# Antibody variants against a RelE/ParE family toxin

This site on a type II toxin-antitoxin system RelE/ParE family toxin mixes charged side chains, hydrophobic patches and exposed backbone. An antibody must cover the greasy surfaces while replacing the hydrogen bonds that polar groups lose as water leaves. All structures and binding outcomes here are computed, not measured.

Target: MFELSVIKAAEKEIMKLPAGLKAEMLTGLETLRKYGAFLKEPVVRDLHRDGLKELRIRSHEGCARGVFFFYWGNHIIIVHVFQKKTQKTPKQVLELAHERMKEMIRRLK

Starting antibody Fv: VH: QVQLVQSGAEVKKPGASVKVSCKAFGYTEVSNNIHWVRQAPGQGLEWVGWIHPFLGSTNYAQKFQGRVTMTRDTSISTAYMELSRLRSDDTAVYYCARGINPRRTLSIWGQGTMVTVSS VL: DIQMTQSPSSVSASVGDRVTIACRASESISDHLNWYQQRPGKAPQLLIYAASRLQSGVPSRFSGSGSGTDFTLTINSLQPEDFATYYCQQSYDGSWTFGGGTKLEIK

Here is the predicted structure of the unmutated complex.
């Protein structure tokens, strides 16, 4: 079982989701906390960037993503949440998540 | 800078309930679990459970399952622990605690709340 | 649930002595073991995390070692302010547990 940490910026992003996507995101985060590394495609997708992964969420309102990484101590750190407007993940979204991850790792040292 | 401030001491009769609050002050970069730990007079530390202050998820020690309820109010940065069907052996100091970093530690502790259960 | 067994339950020692406190887990917890100091009338304070890492501000006379099931807290050159109760605590599982405590008394 993992411990889940949500950065404050990601909390704000979750709160901005439409109600159905927000409810499914919160449920998905609980599932991620419980099963962690056992979650595979299509629920969790590797972003192939320094250990970043995404949790995939769907509701009648569309799709959302929660970007996270695993850290020492059976930890999952959520760094970015967004509603997916297109099939492609924009490079700007990946770069933002990557910068947030690097900042968190630096603070943890 | 980060501080947990708990509600004041309580005296209760057996069979009653008690609700202890834990208010967080200061900025943290992440939300992580708030833990509740109790200590009966002259005894060791006993883990009661945790609540995630943003997500609201909980995990309780089996000993307290069915008698403890943990809640939070995100608008005032406050976590609560309610213990029901009190008995004399629930007399203890109840602490809330958390970590600053995701290290699975309790580095910040509230001042403790004495709960006395007497007939 | 993972049981944590501390020994001894109490120890008397003199200032300047080396004191060793043991903690055993009922199953492997890797290095997810923390140590806390509690002075009388005070909330506990974190000393050691990840079995062997010193919390910021903790004197270097404190050290921790071990992994798996067997862990040790060592205090080199005991000082008067070290008179306290010490607890180990596992953070490996989602349900945390504390050891029974070791009371350190100074002769």
């Amino acid at each position: 079982m993992f411990e889940l940490s949500v950065i404050k910026a990601a909390e704000k992003e979750i709160m901005k989701l439409p109600a159905g996507l927000k409810a499914e995101m919160l449920t998905g985060l609980e599932t991620l906390r419980k099963y962690g590394a056992f979650l595979k495609e299509p629920v969790v997708r590797d972003l192939h960037r320094d250990g970043l992964k995404e949790l995939r969420i769907r509701s009648h309102e569309g799709c959302a993503r929660g970007v996270f990484f695993f850290y020492w101590g059976n930890h999952i750190i959520i760094v970015h949440v967004f509603q997916k407007k297109t099939q492609k993940t924009p490079k700007q979204v990946l770069e933002l998540a990557h910068e947030r991850m690097k900042e968190m790792i630096r603070r943890l040292k | 800078q980060v501080q947990l401030v708990q509600s004041g001491a309580e005296v209760k009769k057996p069979g009653a309930s008690v609700k202890v609050s834990c208010k967080a002050f200061g900025y943290t970069e992440v939300s992580n679990n708030i833990h509740w730990v109790r200590q009966a007079p002259g005894q060791g530390l006993e883990w009661v459970g945790w609540i995630h202050p943003f997500l609201g998820s909980t995990n309780y020690a089996q000993k307290f399952q069915g008698r403890v309820t943990m809640t939070r109010d995100t608008s005032i940065s406050t976590a609560y622990m309610e213990l029901s069907r009190l008995r004399s052996d629930d007399t203890a100091v109840y602490y809330c605690a958390r970590g600053i970093n995701p290290r699975r530690t309790l580095s910040i502790w509230g001042q403790g709340t004495m709960v006395t259960v007497s007939s | 649930d993972i049981q944590m067994t501390q020994s001894p339950s109490s120890v008397s020692a003199s200032v300047g002595d080396r004191v060793t406190i043991a903690c055993r887990a009922s199953e492997s917890i890797s290095d997810h073991l923390n140590w806390y100091q509690q002075r009388p009338g005070k909330a506990p304070q974190l000393l050691i995390y990840a079995a062997s890492r010193l919390q910021s501000g903790v004197p270097s006379r404190f050290s921790g070692s071990g992994s798996g099931t067997d862990f040790t807290l060592t205090i080199n050159s005991l000082q008067p302010e070290d008179f306290a109760t010490y607890y180990c605590q596992q953070s490996y599982d989602g349900s945390w547990t504390f050891g029974g405590g070791t009371k350190l008394e100074i002769k």

Numbering is sequential along each chain. Antibody residues are marked heavy or light; all others are the target's.

## 1. Heavy G99P and light G94L

Heavy G99 in CDR-H3 has no stable target contact, and light G94 in CDR-L3 grazes M1. Should I expect these mutations to leave predicted binding intact, or change it?

Result: Leave it intact. Light L94 rests against M1 and heavy P99 stays out of contact, for no overall advantage. The starting design stays.

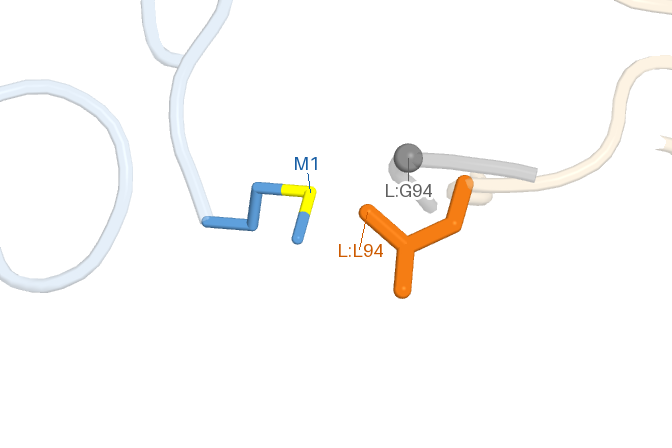
Light G94L near target M1, with the old side chain gray, the new one orange and target residues blue. Only one of the repeated predictions is pictured each time, with dashes for its possible hydrogen bonds; the text counts only contacts that most of the models share.

## 2. Light D31E

Light D31 in CDR-L1 brushes W72. What is the net effect on modelled binding of lengthening this acid?

Result: No net effect. Glutamate finds no lasting partner, so its extra reach seems unused. The mutation is dropped.

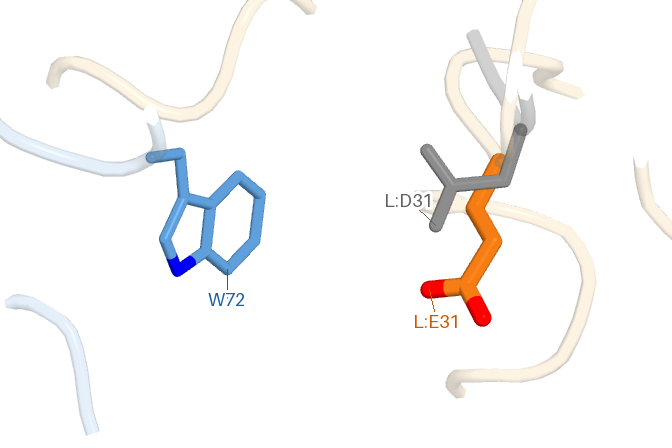
Light D31E beside target W72.

## 3. Heavy N32Y and light D31T

Heavy N32 in CDR-H1 skims E3 and S5, as light D31 does W72. True or false: this pair changes predicted binding very little.

Result: True. Heavy Y32 lies against H75, while light T31 makes no steady contact. Contacts lost at L108 may offset the gain, and neither mutation is kept.

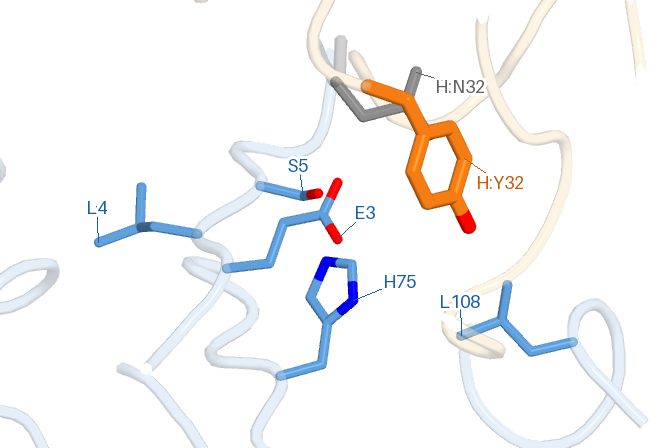
Heavy N32Y with target E3, S5 and H75.

## 4. Heavy S31E, heavy N33H and light D31Y

In CDR-H1, heavy S31 hydrogen-bonds to E11 and the V6 backbone, and heavy N33 just reaches E3. Light D31 grazes W72. Should I expect modelled binding to hold or change?

Result: Change, for the worse. Heavy H33 meets E3, light Y31 meets W72, and heavy E31 forms a salt bridge with K8 but sits near E11. Repulsion between these acids is a plausible cause, though no mutation is isolated. The starting design stays.

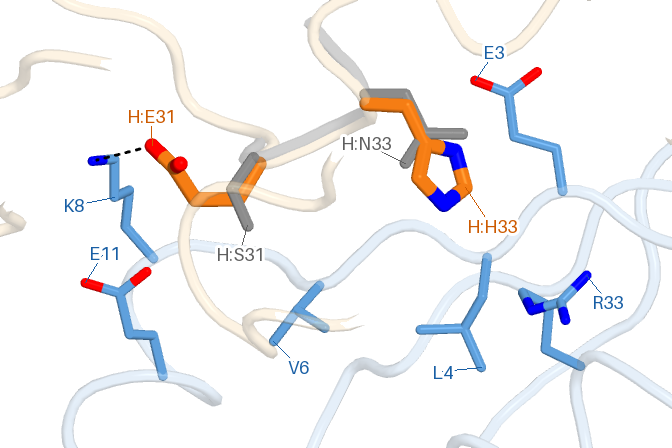
Heavy S31E and N33H with target E3, V6, K8 and E11.

## 5. Heavy N101R

Heavy N101 in CDR-H3 leans on L108. What is the net effect of arginine on predicted binding?

Result: No net effect. Arginine hydrogen-bonds to the backbone of L108 and K109, but heavy R103 loses its bond to L108. This looks like an even trade, and it is not kept.

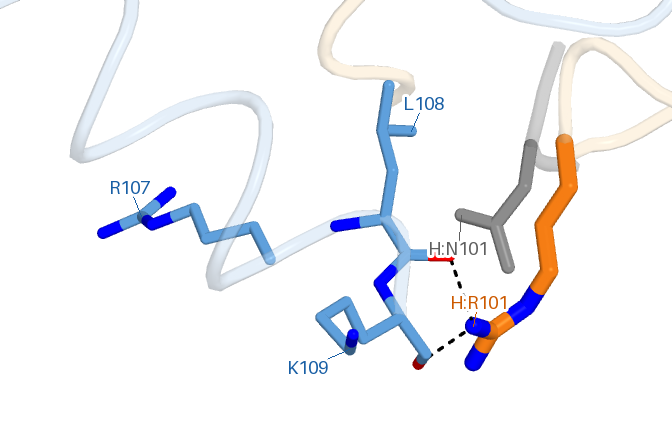
Heavy N101R near target R107, L108 and K109.

## 6. Heavy E29T

Heavy E29 in CDR-H1 bonds backbone to backbone with K8 and lies against R107, forming a salt bridge. True or false: threonine changes computed binding very little.

Result: True. The backbone bond and packing survive, suggesting that the salt bridge is dispensable in this design. Heavy E29 stays.

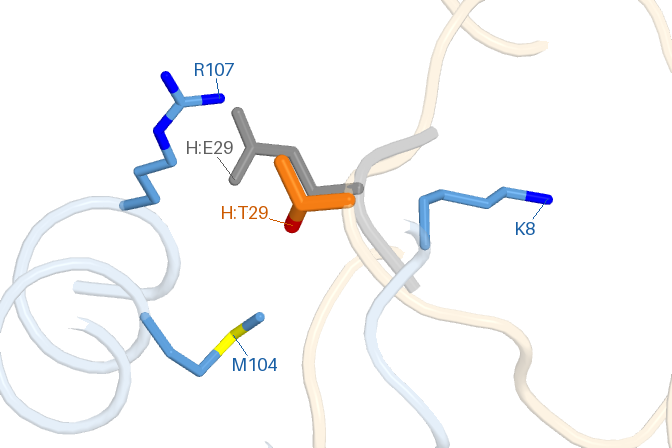
Heavy E29T with target K8, M104 and R107.

## 7. Heavy W50D

Heavy W50 in CDR-H2 rests against R33. Should I expect aspartate to leave predicted binding intact, or change it?

Result: Leave it intact. Despite its opposite charge, aspartate does not pair with R33. New contacts elsewhere, with N74 and H75, may compensate. The starting design remains the best design so far.

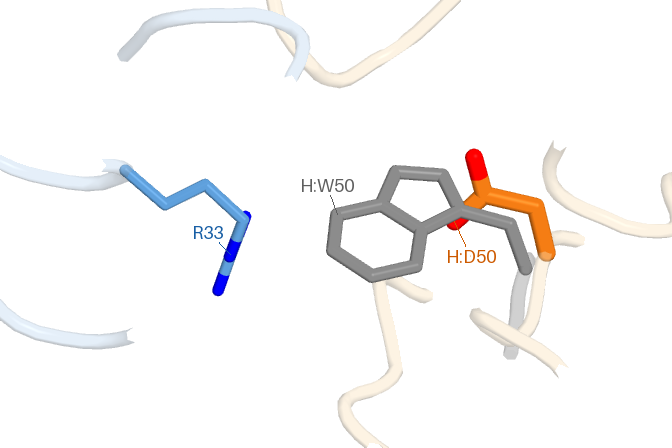
Heavy W50D beside target R33.

## 8. Heavy F54S and heavy R103I

Heavy F54 in CDR-H2 contacts E11, I14, M15 and L26, while heavy R103 in CDR-H3 hydrogen-bonds to the L108 backbone. What is the net effect of replacing both?

Result: A net gain in predicted binding. Heavy S54 touches V6 and hydrogen-bonds to E11, and heavy I103 packs against E3 and H75. A small hydroxyl may suit the charged E11 better than a ring does, but either mutation could be responsible. Both are carried forward.

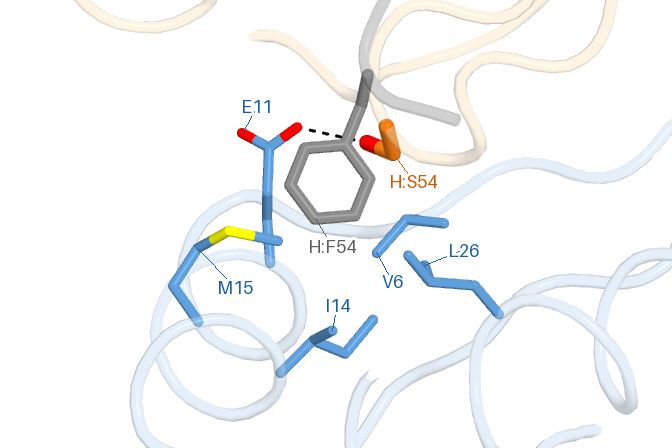
Heavy F54S among target V6, E11, I14, M15 and L26.

## 9. Heavy S54Y

Heavy S54 now touches V6 and bonds to E11. True or false: compared with the best design so far, tyrosine changes modelled binding very little.

Result: False; predicted binding deteriorates sharply. The antibody cannot be placed reliably, so its contacts are unknown. Tyrosine, larger even than the original phenylalanine, may crowd the target's helices. Serine stays.

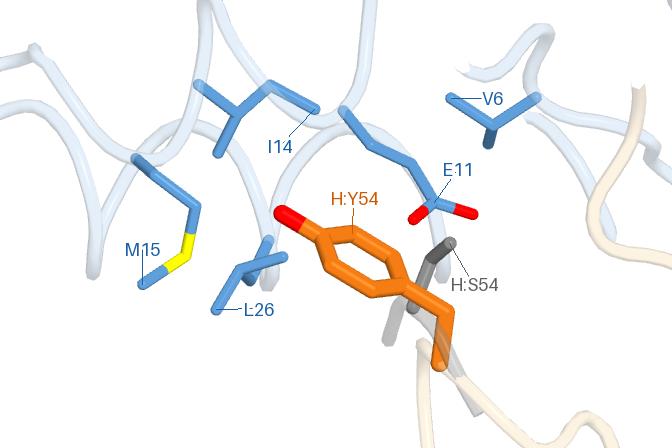
Heavy S54Y with target V6, E11, I14, M15 and L26.

## 10. Heavy S31N and heavy R104K

Heavy S31 pairs with the V6 backbone. Heavy R104 in CDR-H3 forms a salt bridge with E3 and bonds to the M1 backbone. Should I expect computed binding to hold or change?

Result: Change, much for the worse. Heavy N31 adds a hydrogen bond to E11. Heavy K104 touches E3 and W72 and bonds to N74, but lacks the salt bridge and the M1 bond. Those losses may matter, though the two mutations cannot be separated. Neither is kept.

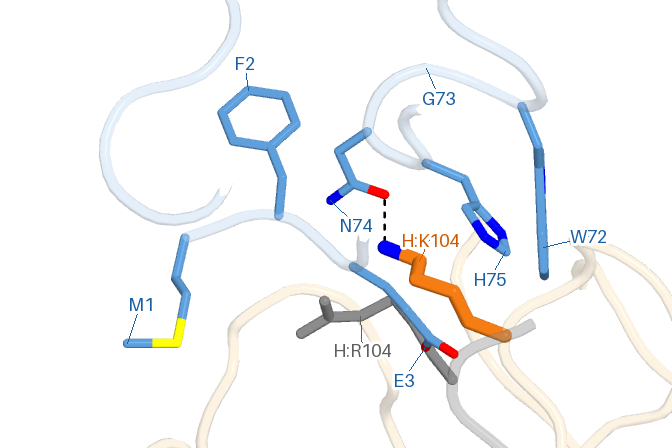
Heavy R104K with target M1, E3, W72 and N74.

## 11. Heavy E29Q

In the best design so far, heavy E29 only grazes K8 and R107. What is the net effect of swapping acid for amide?

Result: A large net loss in predicted binding. Glutamine bonds to R107 and the K8 backbone and touches M104, while contacts with S5, E3 and W72 disappear elsewhere. The contacts do not readily explain so large a drop, and uncharged threonine is tolerated in the starting design. Glutamate stays.

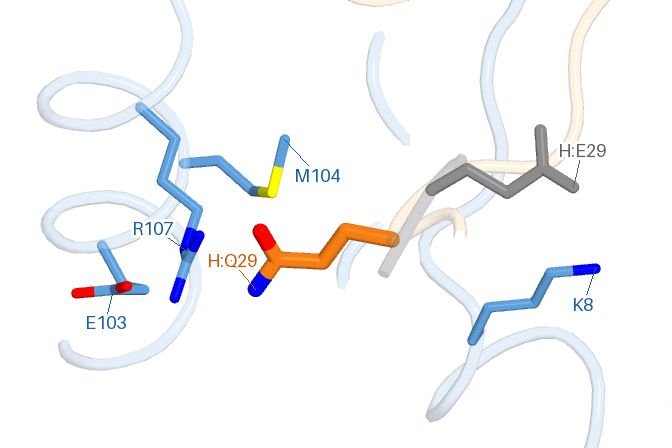
Heavy E29Q near target K8, M104 and R107.

## 12. Heavy S54T, heavy N101G and heavy R104S

Heavy S54 bonds to E11, heavy N101 holds L108, and heavy R104 engages M1 and E3. True or false: this trio changes modelled binding very little.

Result: False; predicted binding improves. Heavy T54 keeps the E11 bond, heavy G101 loses contact, and heavy S104 touches E3 and hydrogen-bonds to H75. The antibody shifts, bringing heavy P102 against I77 and M104. A slimmer CDR-H3 may seat better, though the credit belongs to the set. All three are carried forward.

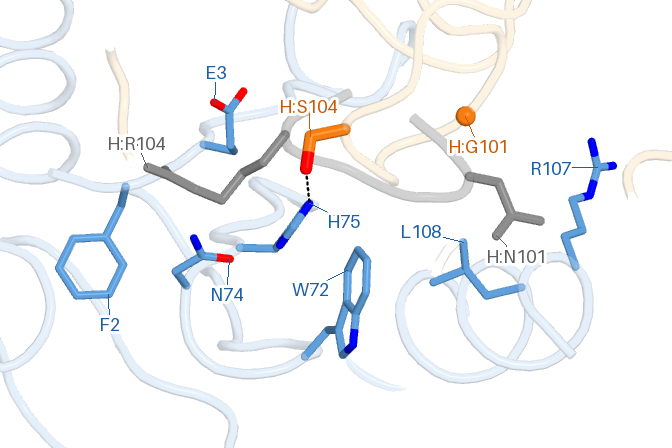
Heavy R104S and N101G with target E3, H75 and L108.

## 13. Heavy L55R

Heavy L55 in CDR-H2 nestles against L29. Should I expect arginine to leave predicted binding intact, or change it?

Result: Change it, greatly for the worse. No dependable binding arrangement emerges. A long, charged side chain probably fits poorly against this hydrophobic spot on the helix. Leucine stays.

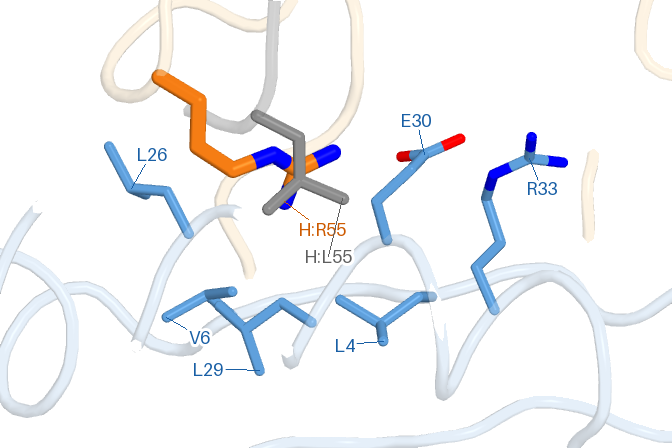
Heavy L55R near target L26, L29, E30 and R33.

## 14. Heavy S104R

Heavy S104 touches E3 and bonds to H75. What is the net effect of restoring arginine?

Result: A large net loss in computed binding. Arginine bonds to the backbone of M1, G73 and N74 without recovering its E3 salt bridge, and heavy I103 leaves W72 and L108. The added bulk seems to unseat the neighboring residue in this arrangement. Serine stays.

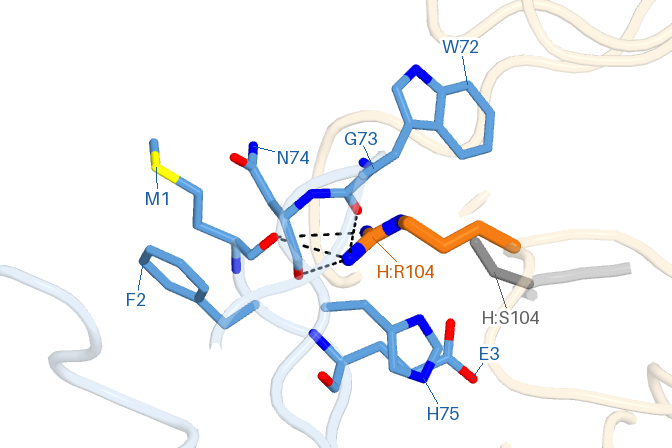
Heavy S104R with target M1, E3, G73, N74 and H75.

## 15. Heavy I103H

Heavy I103 now sits against Y71, W72 and L108. True or false: histidine changes predicted binding very little.

Result: True. Histidine covers the same residues and adds a hydrogen bond to Y71, while bonds to H75 and W72 are lost elsewhere. Filling this patch may matter more than polarity. Isoleucine stays.

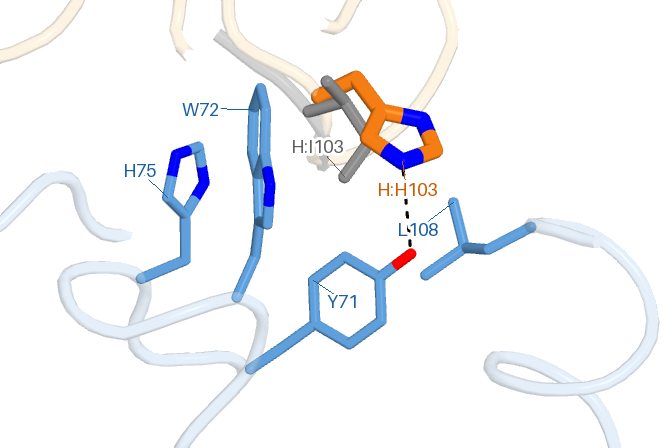
Heavy I103H among target Y71, W72, H75 and L108.

## 16. Heavy G101N

Heavy G101 has no lasting target contact. Should I expect restoring asparagine to leave modelled binding intact, or change it?

Result: Change it, for the better. Asparagine packs against L108 and heavy P102 gains S5, although heavy S104 loses contacts with E3 and H75. A side chain here probably covers surface that glycine leaves bare, and may steady the loop. The mutation is kept.

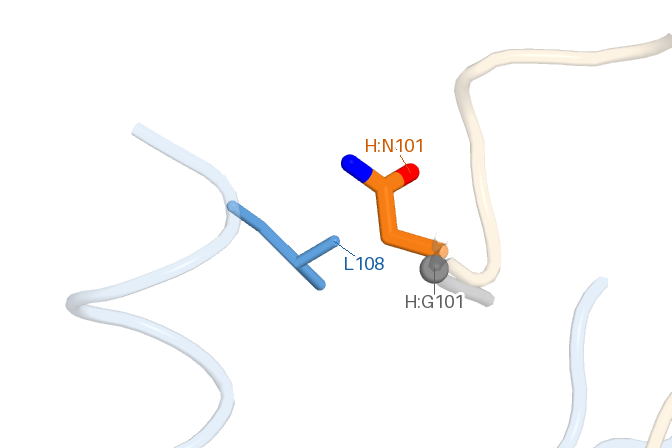
Heavy G101N beside target L108.

## The best design overall

Candidate 16 ranks highest, with far better predicted binding than the start. Its net mutations are heavy F54T, R103I and R104S.

Final design: VH: QVQLVQSGAEVKKPGASVKVSCKAFGYTEVSNNIHWVRQAPGQGLEWVGWIHPTLGSTNYAQKFQGRVTMTRDTSISTAYMELSRLRSDDTAVYYCARGINPISTLSIWGQGTMVTVSS VL: DIQMTQSPSSVSASVGDRVTIACRASESISDHLNWYQQRPGKAPQLLIYAASRLQSGVPSRFSGSGSGTDFTLTINSLQPEDFATYYCQQSYDGSWTFGGGTKLEIK

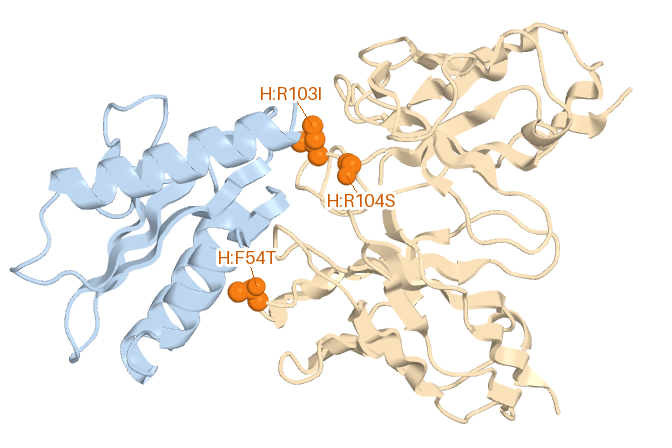
The final complex, with the target pale blue, the antibody pale orange and side chains that differ from the start as orange spheres.

## What this target wants

The predictions favor an interface carried mainly by the heavy chain. Heavy E29 and S31 pair with the backbone of K8 and V6, while heavy V30 packs along S5 to I7. In CDR-H2, they favor a small hydroxyl side chain at heavy 54 to bond with E11, and leucine at heavy 55 against L29.

In CDR-H3, the favored pattern is asparagine rather than glycine at heavy 101, proline at heavy 102 against I77 and M104, and isoleucine or histidine at heavy 103 over Y71, W72 and L108. With the loop seated this way, serine beats arginine at heavy 104. Light D31, H32 and A50 gather around W72.

The predictions argue against tyrosine at heavy 54, arginine at heavy 55, glutamine at heavy 29 and, less certainly, an acid at heavy 31 near E11. Extra hydrogen bonds alone do not ensure better predicted binding, especially when neighboring packing is lost.